# A minibinder against a bacterial 3-hydroxyacyl-ACP dehydratase

The target is the 3-hydroxyacyl-ACP dehydratase of Brumimicrobium aurantiacum, a member of an enzyme family that serves fatty acid synthesis.

Target sequence: MLLKGFYTIKEIVKVSEKEYNAFIHLNKDHEIFLGHFPGNPVVPGVCMVQVLKELTSEITAKKLIMNTSNNIKFMSLINPNTSPEIKLSITLNTDNEDIIKVKNICYIEDKIALKMSVKYSIL

The site includes a helical stretch bearing V46, V49, Q50 and K53, strand segments around M66 and I72 to F74, and loops carrying L2, H36, F37, P44 and L77. The binder has 69 residues.

Starting binder: QLAKYRAAEIGGKPVVYKEVHEEAIKQLSDEELEEAVEYLIKNGPPKPEEATGPLAIAMLVPVDAKALQ

Predicted complex (target, then binder):
Amino acid sequence: MLLKGFYTIKEIVKVSEKEYNAFIHLNKDHEIFLGHFPGNPVVPGVCMVQVLKELTSEITAKKLIMNTSNNIKFMSLINPNTSPEIKLSITLNTDNEDIIKVKNICYIEDKIALKMSVKYSIL
Amino acid sequence: QLAKYRAAEIGGKPVVYKEVHEEAIKQLSDEELEEAVEYLIKNGPPKPEEATGPLAIAMLVPVDAKALQ
């Protein structure tokens, strides 16, 4: 796992046919936060993209390759010292056998922190 | 515009970071995602002048207008 020790999965709950809620706990002591940023840790956006890929792989039990033409909207900073608990709402669209389209909303205490639309190819 | 990406240290509150790389995510490939994460683990964030191409996404952080007060 590329983000070894960055987060732990507390729970993944299937909410409906295509919808899951993943609850994760960020490790504020992860080495990434020593540099990003000293004294004031902020989750890099690229790390949340990788987290979504790893969670989607866990949910689907598939190995995934991220495609291009993705979108991300950042709404607020994620500081693991103050807000280590993240809820990811994950909606999967698998109408194509080879492609998984994912819509994700990340929440900190019921407030939206970011939104992602990502496409994966199944290995 | 904010001059650089960096952590806030005034009063211990976060500084608003300019989100300059949201458009780069549209073209991000799987290999580039992996490279960006590995870069952060090994080197920390790139300097602003080095944040081009795949490394531009290593600095994807939101702009928080409240932190400008």
């Amino acid at each position: 796992m590329l983000l070894k020790g960055f987060y732990t999965i507390k729970e993944i709950v299937k909410v409906s046919e295509k919808e899951y809620n993943a609850f994760i706990h960020l490790n504020k002591d992860h080495e990434i936060f020593l540099g990003h940023f000293p004294g004031n840790p902020v989750v890099p956006g690229v790390c949340m993209v990788q987290v979504l890929k790893e969670l989607t792989s866990e949910i689907t039990a598939k190995k995934l390759i991220m495609n291009t033409s993705n979108n991300i909207k950042f709404m607020s900073l994620i500081n693991p010292n103050t807000s280590p608990e993240i809820k990811l709402s994950i909606t999967l669209n698998t109408d194509n056998e080879d492609i998984i389209k994912v819509k994700n909303i990340c929440y900190i205490e019921d407030k939206i922190a970011l939104k992602m639309s990502v496409k994966y190819s199944i290995l | 515009q904010l001059a650089k990406y960096r952590a806030a240290e005034i009063g211990g509150k976060p500084v608003v970071y300019k989100e300059v790389h949201e458009e780069a995510i549209k073209q991000l490939s799987d290999e580039e995602l992996e490279e960006a994460v590995e870069y952060l683990i090994k080197n920390g964030p790139p300097k602003p002048e080095e944040a081009t191409g795949p490394l531009a996404i290593a600095m994807l952080v939101p702009v928080d207008a409240k932190a400008l007060q």

Every structure and every effect on binding here is a model's informed guess, and none has been measured. Each mutant is compared with the parent, the best design up to that point.

## Helix 2 and the periphery

The first mutation is L to I at position 40, in binder helix 2, where the leucine rests against target P44. It produces equivalent predicted binding, so the parent stays. The isoleucine keeps P44 and adds target H36, while binder E34 loses target L2 and some contacts form elsewhere. An aliphatic side chain of the same size seems to serve equally well.

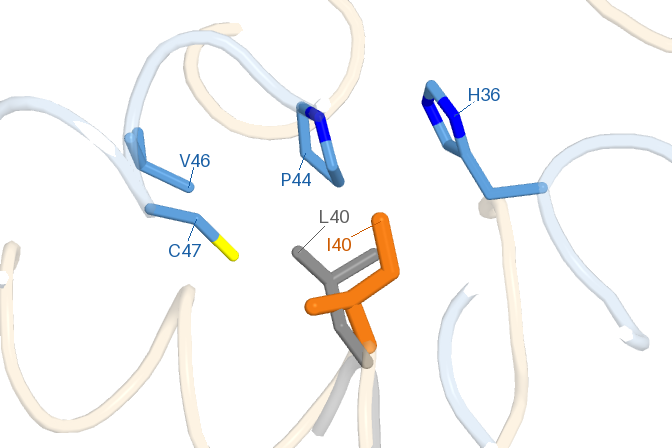
L to I at position 40 near target H36, P44, V46 and C47, with the old side chain gray, the new one orange and target residues blue. Dashes in these pictures mark polar contacts in a single prediction; the discussion ignores those that don't recur across predictions.

A to T at position 7 changes a binder loop residue that has no lasting hold on the target. The mutant is thought to be about as able to bind as the parent. The threonine makes no stable contact either.

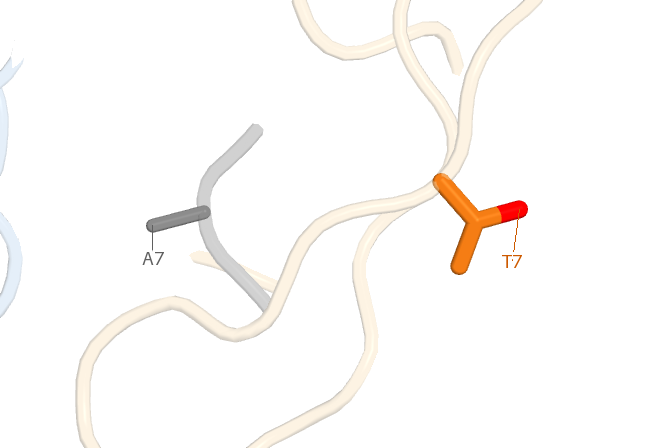
A to T at position 7, old binder overlaid on the new pose, with no target residue close enough to draw.

E to P at position 19 replaces a helix 1 glutamate that has no regular partner on the target. In silico, affinity is on par with the parent. The proline finds no partner, and may be tolerated because prolines often fit a helix's first turn.

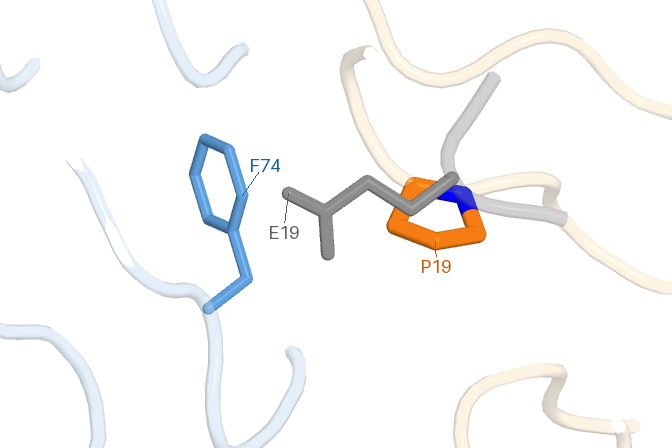
E to P at position 19, with target F74.

Next comes E to F at position 38, where the helix 2 glutamate leans on target L2. No real effect on affinity is expected. The phenylalanine lets go of L2 and finds nothing in its place, which suggests this contact is worth little.

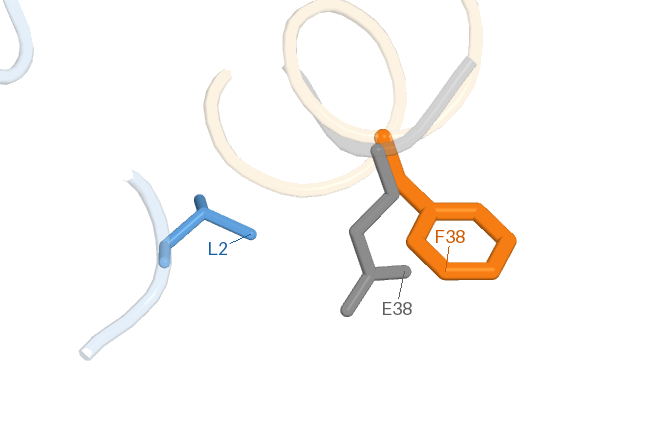
E to F at position 38, with target L2.

## Helix 1, the loops and the start of helix 2

E to I at position 22 removes a helix 1 glutamate lying against target K73. Per the model, binding moves downward. The isoleucine only grazes target F74, and binder V37 loses target Q50. A branched hydrophobe is probably a poor neighbor for a lysine and the polar backbone of a strand.

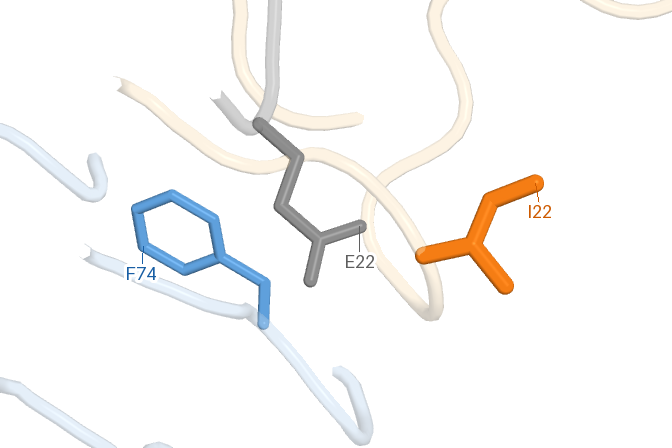
E to I at position 22, old binder overlaid on the new pose, with target F74.

L to A at position 28 trims a binder loop residue that sits against target M66. This mutant is predicted to bind much like the parent. The alanine merely brushes M66 and its neighbors, but binder E22 gains a hydrogen bond to the target F74 backbone and binder I25 reaches target V49, perhaps in compensation.

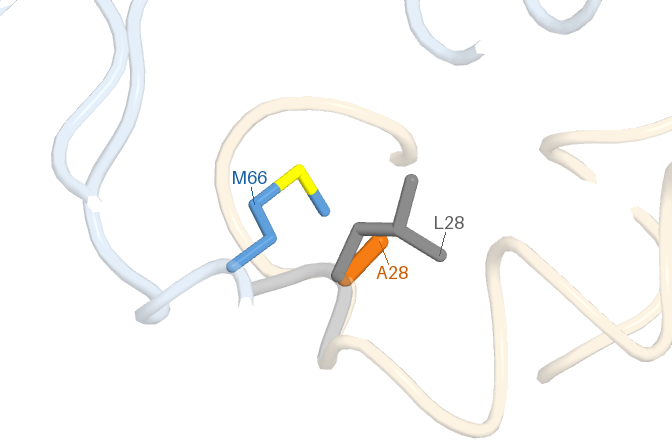
L to A at position 28, with target M66.

A to F at position 7 puts a large ring in place of the unengaged loop alanine. Modelled binding is equivalent. Like threonine, phenylalanine forms no persistent contact, so this position appears to lie outside the interface.

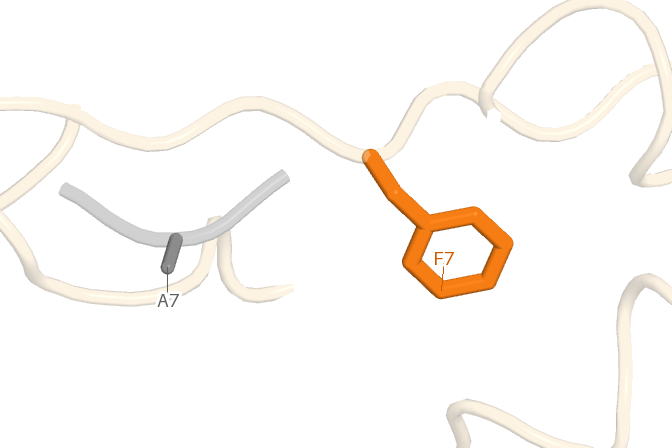
A to F at position 7, old binder overlaid on the new pose, with no target residue in range.

E to Q at position 22 takes the charge off the side chain next to target K73. The mutant is thought to bind about as well as the parent. The glutamine has no stable contact, while binder V61 picks up target L77. In this parent, a long polar residue seems sufficient even without the charge.

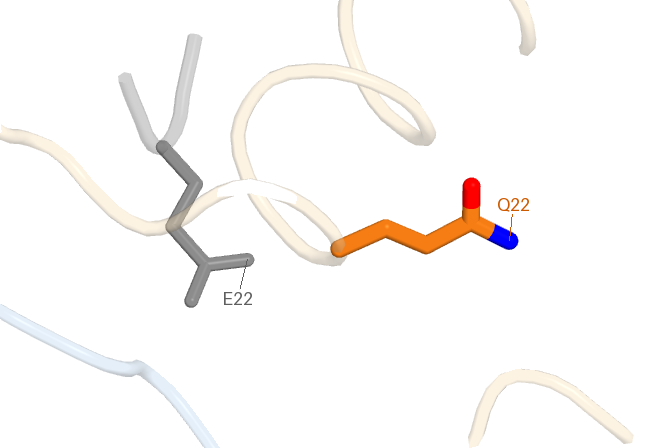
E to Q at position 22, old binder overlaid on the new pose, with no target residue in range.

D to Q at position 30 alters the start of helix 2. The aspartate forms a salt bridge with target K53, lies against target I65 and M66, and hydrogen-bonds to the M66 backbone. In silico, affinity improves greatly, and this mutant becomes the parent.

The glutamine trades the salt bridge and backbone bonds for a hydrogen bond to target Q50, while still lying against K53, I65 and M66. The pose shifts too. Binder K13 and P14 meet target F37, and binder K18 bonds to the target F74 backbone, while binder K26, L28 and V37 lose their respective contacts with target N70, M66 and L3. The longer, neutral side chain may let the whole binder seat better, so the gain need not come from the Q50 bond alone.

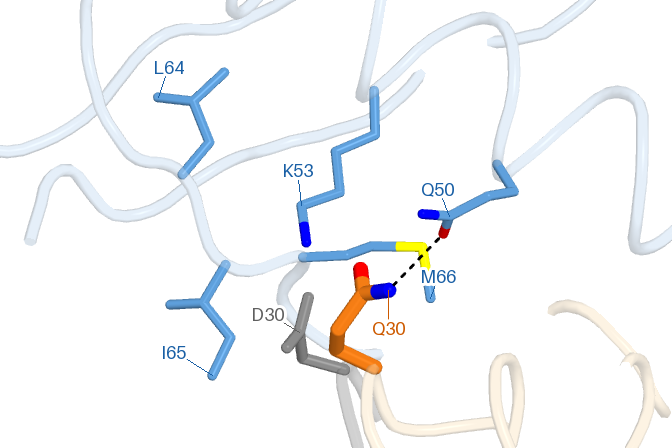
D to Q at position 30, with target Q50, K53, L64, I65 and M66.

## The face of helix 2 and its flanks

L to Y at position 40 enlarges a residue that now touches target I32 and P44. The expected effect on affinity is strongly detrimental, and the parent stays. The tyrosine keeps both partners and adds target H36 and V46, while binder V37 exchanges target C47 for L3. The extra contacts do not help, possibly because the ring crowds the space and disturbs the seating of the helix.

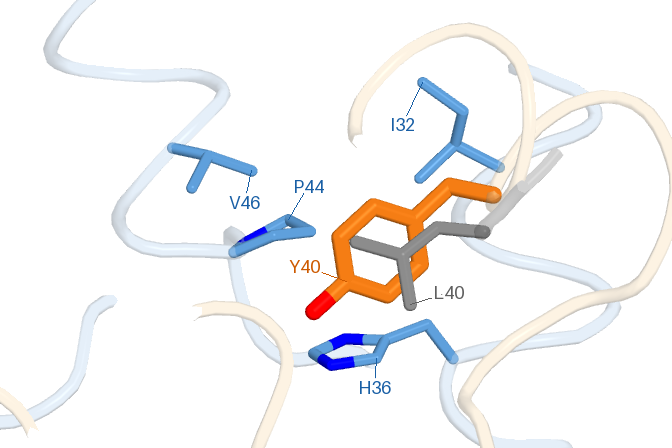
L to Y at position 40, with target I32, H36, P44 and V46.

Y to P at position 17 changes a strand 2 tyrosine that touched target F37 and L77 in the starting design but has no firm contact in this parent. Per the model, binding moves upward, and the proline is carried forward alongside Q30. It makes no firm contact either, so the interface offers no explanation. It might stiffen the backbone just ahead of helix 1.

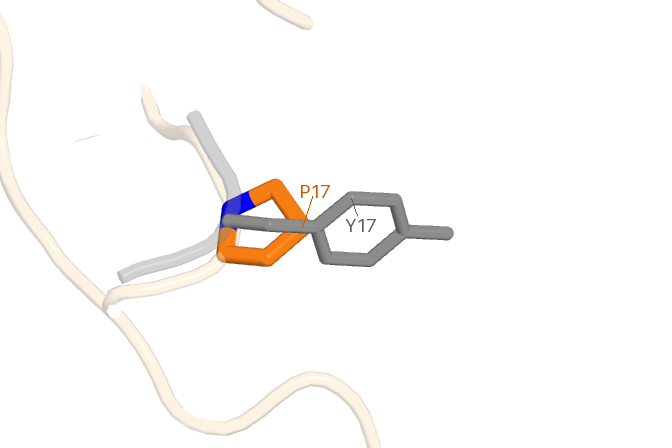
Y to P at position 17, with no target residue close enough to draw.

S to F at position 29 replaces a loop serine that just skims target M66. The mutant is predicted to bind more loosely, so it is dropped. The ring does reach target T68, but a small polar residue directly before a helix often caps it, and losing that role could outweigh the contact.

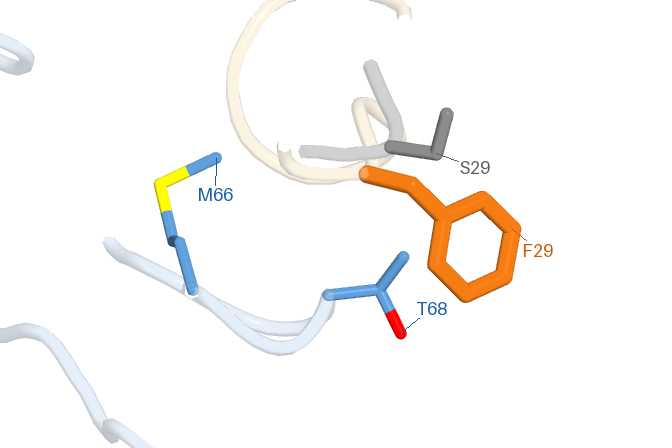
S to F at position 29, with target M66 and T68.

E to L at position 22 comes in a parent where the glutamate is well engaged. It lies along target I72 to F74, with a salt bridge to K73 and a hydrogen bond to the F74 backbone. The mutation produces much looser predicted binding. The leucine touches target N71 and I72 and can form neither polar bond. Together with the isoleucine and glutamine results, this suggests that the strand prefers a polar neighbor here.

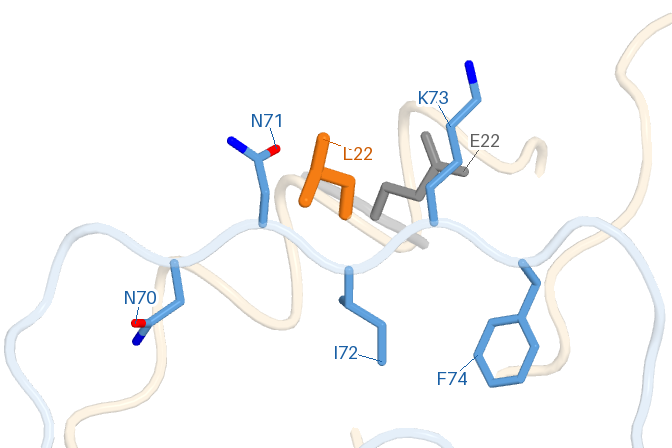
E to L at position 22, with target N70 to F74.

V to H at position 37 changes a helix 2 valine nestled among target L2, L3, V46 and Q50. This mutant is thought to be far less able to bind. The histidine retains only L3, and binder E38 loses target L2. A bulkier, polar ring presumably cannot fit this largely hydrophobic hollow.

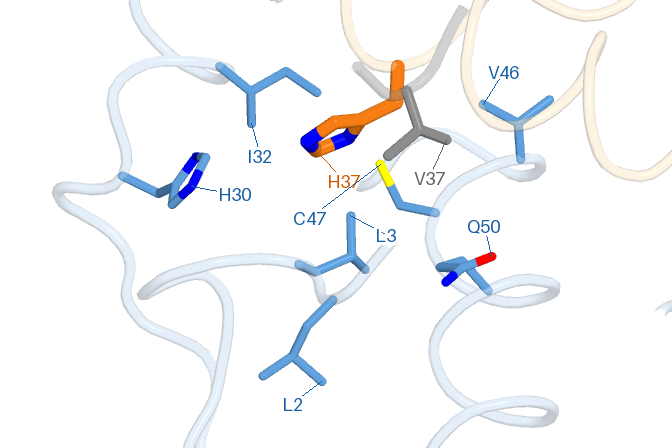
V to H at position 37, with target L2, L3, H30, I32, V46, C47 and Q50.

L to V at position 40 shortens the leucine, which in this parent contacts target I32. In silico, affinity declines. The valine keeps I32 and adds target H36, so no lost partner accounts for it. With isoleucine tolerated earlier and tyrosine costly, the likely preference is for a side chain of leucine's volume.

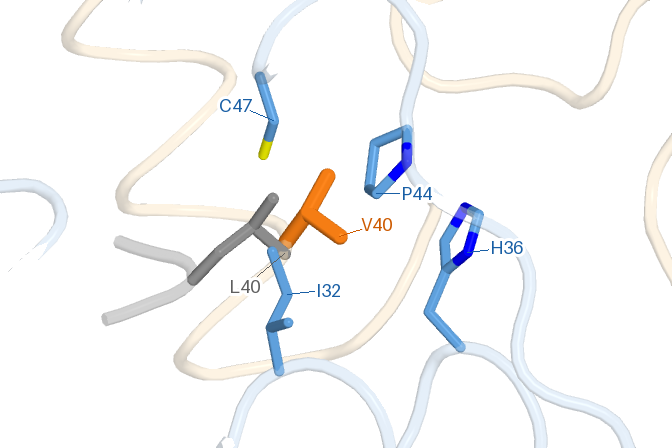
L to V at position 40, with target I32, H36, P44 and C47.

I to P at position 41 falls late in helix 2, where the isoleucine touches target L2 and L3. The expected effect is detrimental. The proline meets target E31 and I32 instead, binder L40 loses I32, and binder E22 loses target I72 and its bond to F74. Proline probably distorts the helix, with consequences across the interface.

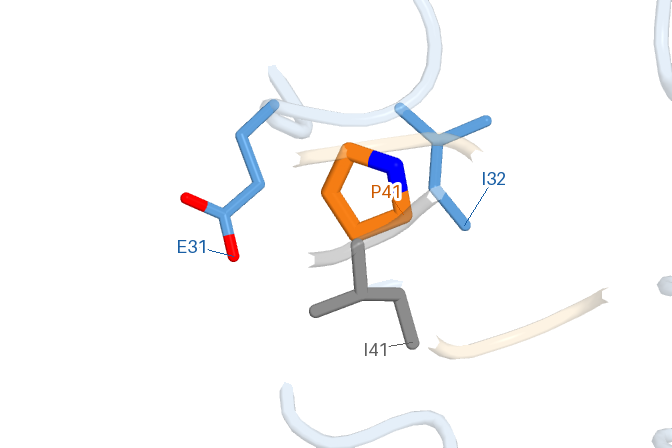
I to P at position 41, old binder overlaid on the new pose, with target E31 and I32.

## The loops and strand 3

L to F at position 28 enlarges a loop leucine that now only brushes target V46 and M66. Per the model, binding moves downward. The ring grazes target N70, and although new contacts form with target H36 and N40, binder L33 loses target V46 and V49. Since alanine was tolerated earlier, added bulk may be the trouble, lifting helix 2 from its hydrophobic bed.

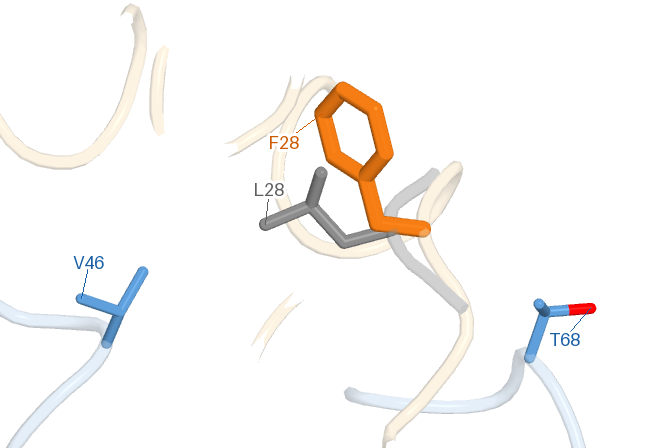
L to F at position 28, with target V46 and T68.

V to I at position 61 adds a methyl group to a strand 3 valine that touches target F37 and L77. The mutant is predicted to bind more loosely. The isoleucine keeps both and adds target V42, but binder E22 loses its bond to the target F74 backbone. The fit may already be snug, although that bond alone is an uncertain explanation.

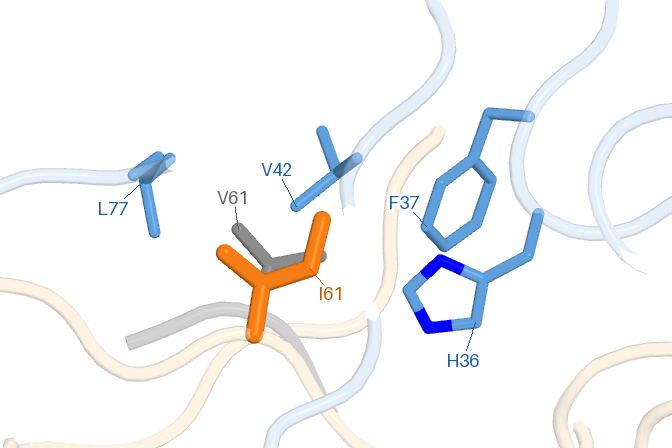
V to I at position 61, with target H36, F37, V42 and L77.

L to Y at position 60 replaces a loop leucine in glancing contact with target H36. It produces tighter predicted binding, and the mutation is kept. The tyrosine has no stable target contact. Binder L40 gains target H36, while binder E22 loses target I72 and the F74 bond, which is evidently dispensable here. The contacts do not clearly explain the gain, which may arise within the binder.

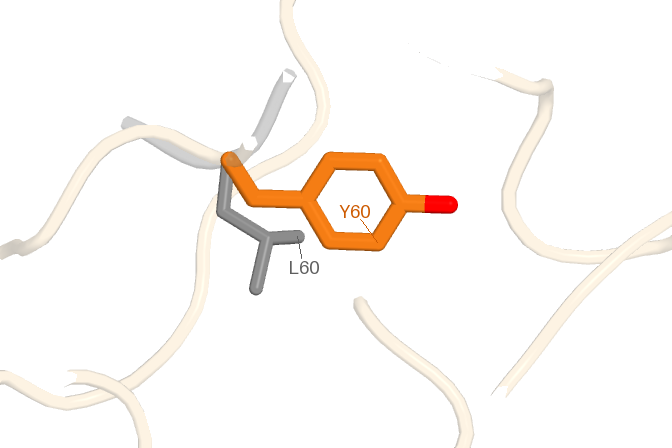
L to Y at position 60, with no target residue close enough to draw.

## The interface as a whole

The best design combines D to Q at position 30, Y to P at position 17 and L to Y at position 60. Its predicted binding is far better than that of the starting design, and the modelled interface is a confident one.

Final binder: QLAKYRAAEIGGKPVVPKEVHEEAIKQLSQEELEEAVEYLIKNGPPKPEEATGPLAIAMYVPVDAKALQ

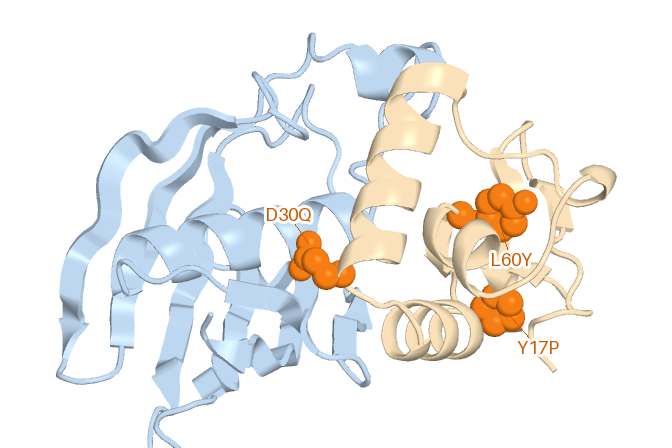
The final complex, target pale blue and binder pale orange, with side chains that differ from the start as orange spheres.

The predictions favor an aliphatic face on binder helix 2, with L33, A36, V37, L40 and I41 covering the target around I32, P44, V46 and V49. Size appears to matter: valine suits position 37, and leucine or isoleucine suits position 40. Binder V61 and P62 add hydrophobic contact around target F37, F74 and L77.

Beside that face, the model prefers glutamine to aspartate at binder position 30, next to target Q50, K53 and M66, and a long polar residue at position 22, facing target K73. It also favors proline at binder position 17 and tyrosine at 60, though neither has a lasting target contact.

The predictions argue against aliphatic residues at binder position 22, rings at 28, 29, 37 and 40, valine at 40, proline at 41 and isoleucine at 61. On this target, touching more residues is a poor guide to predicted affinity, and keeping helix 2 well seated seems to count for more.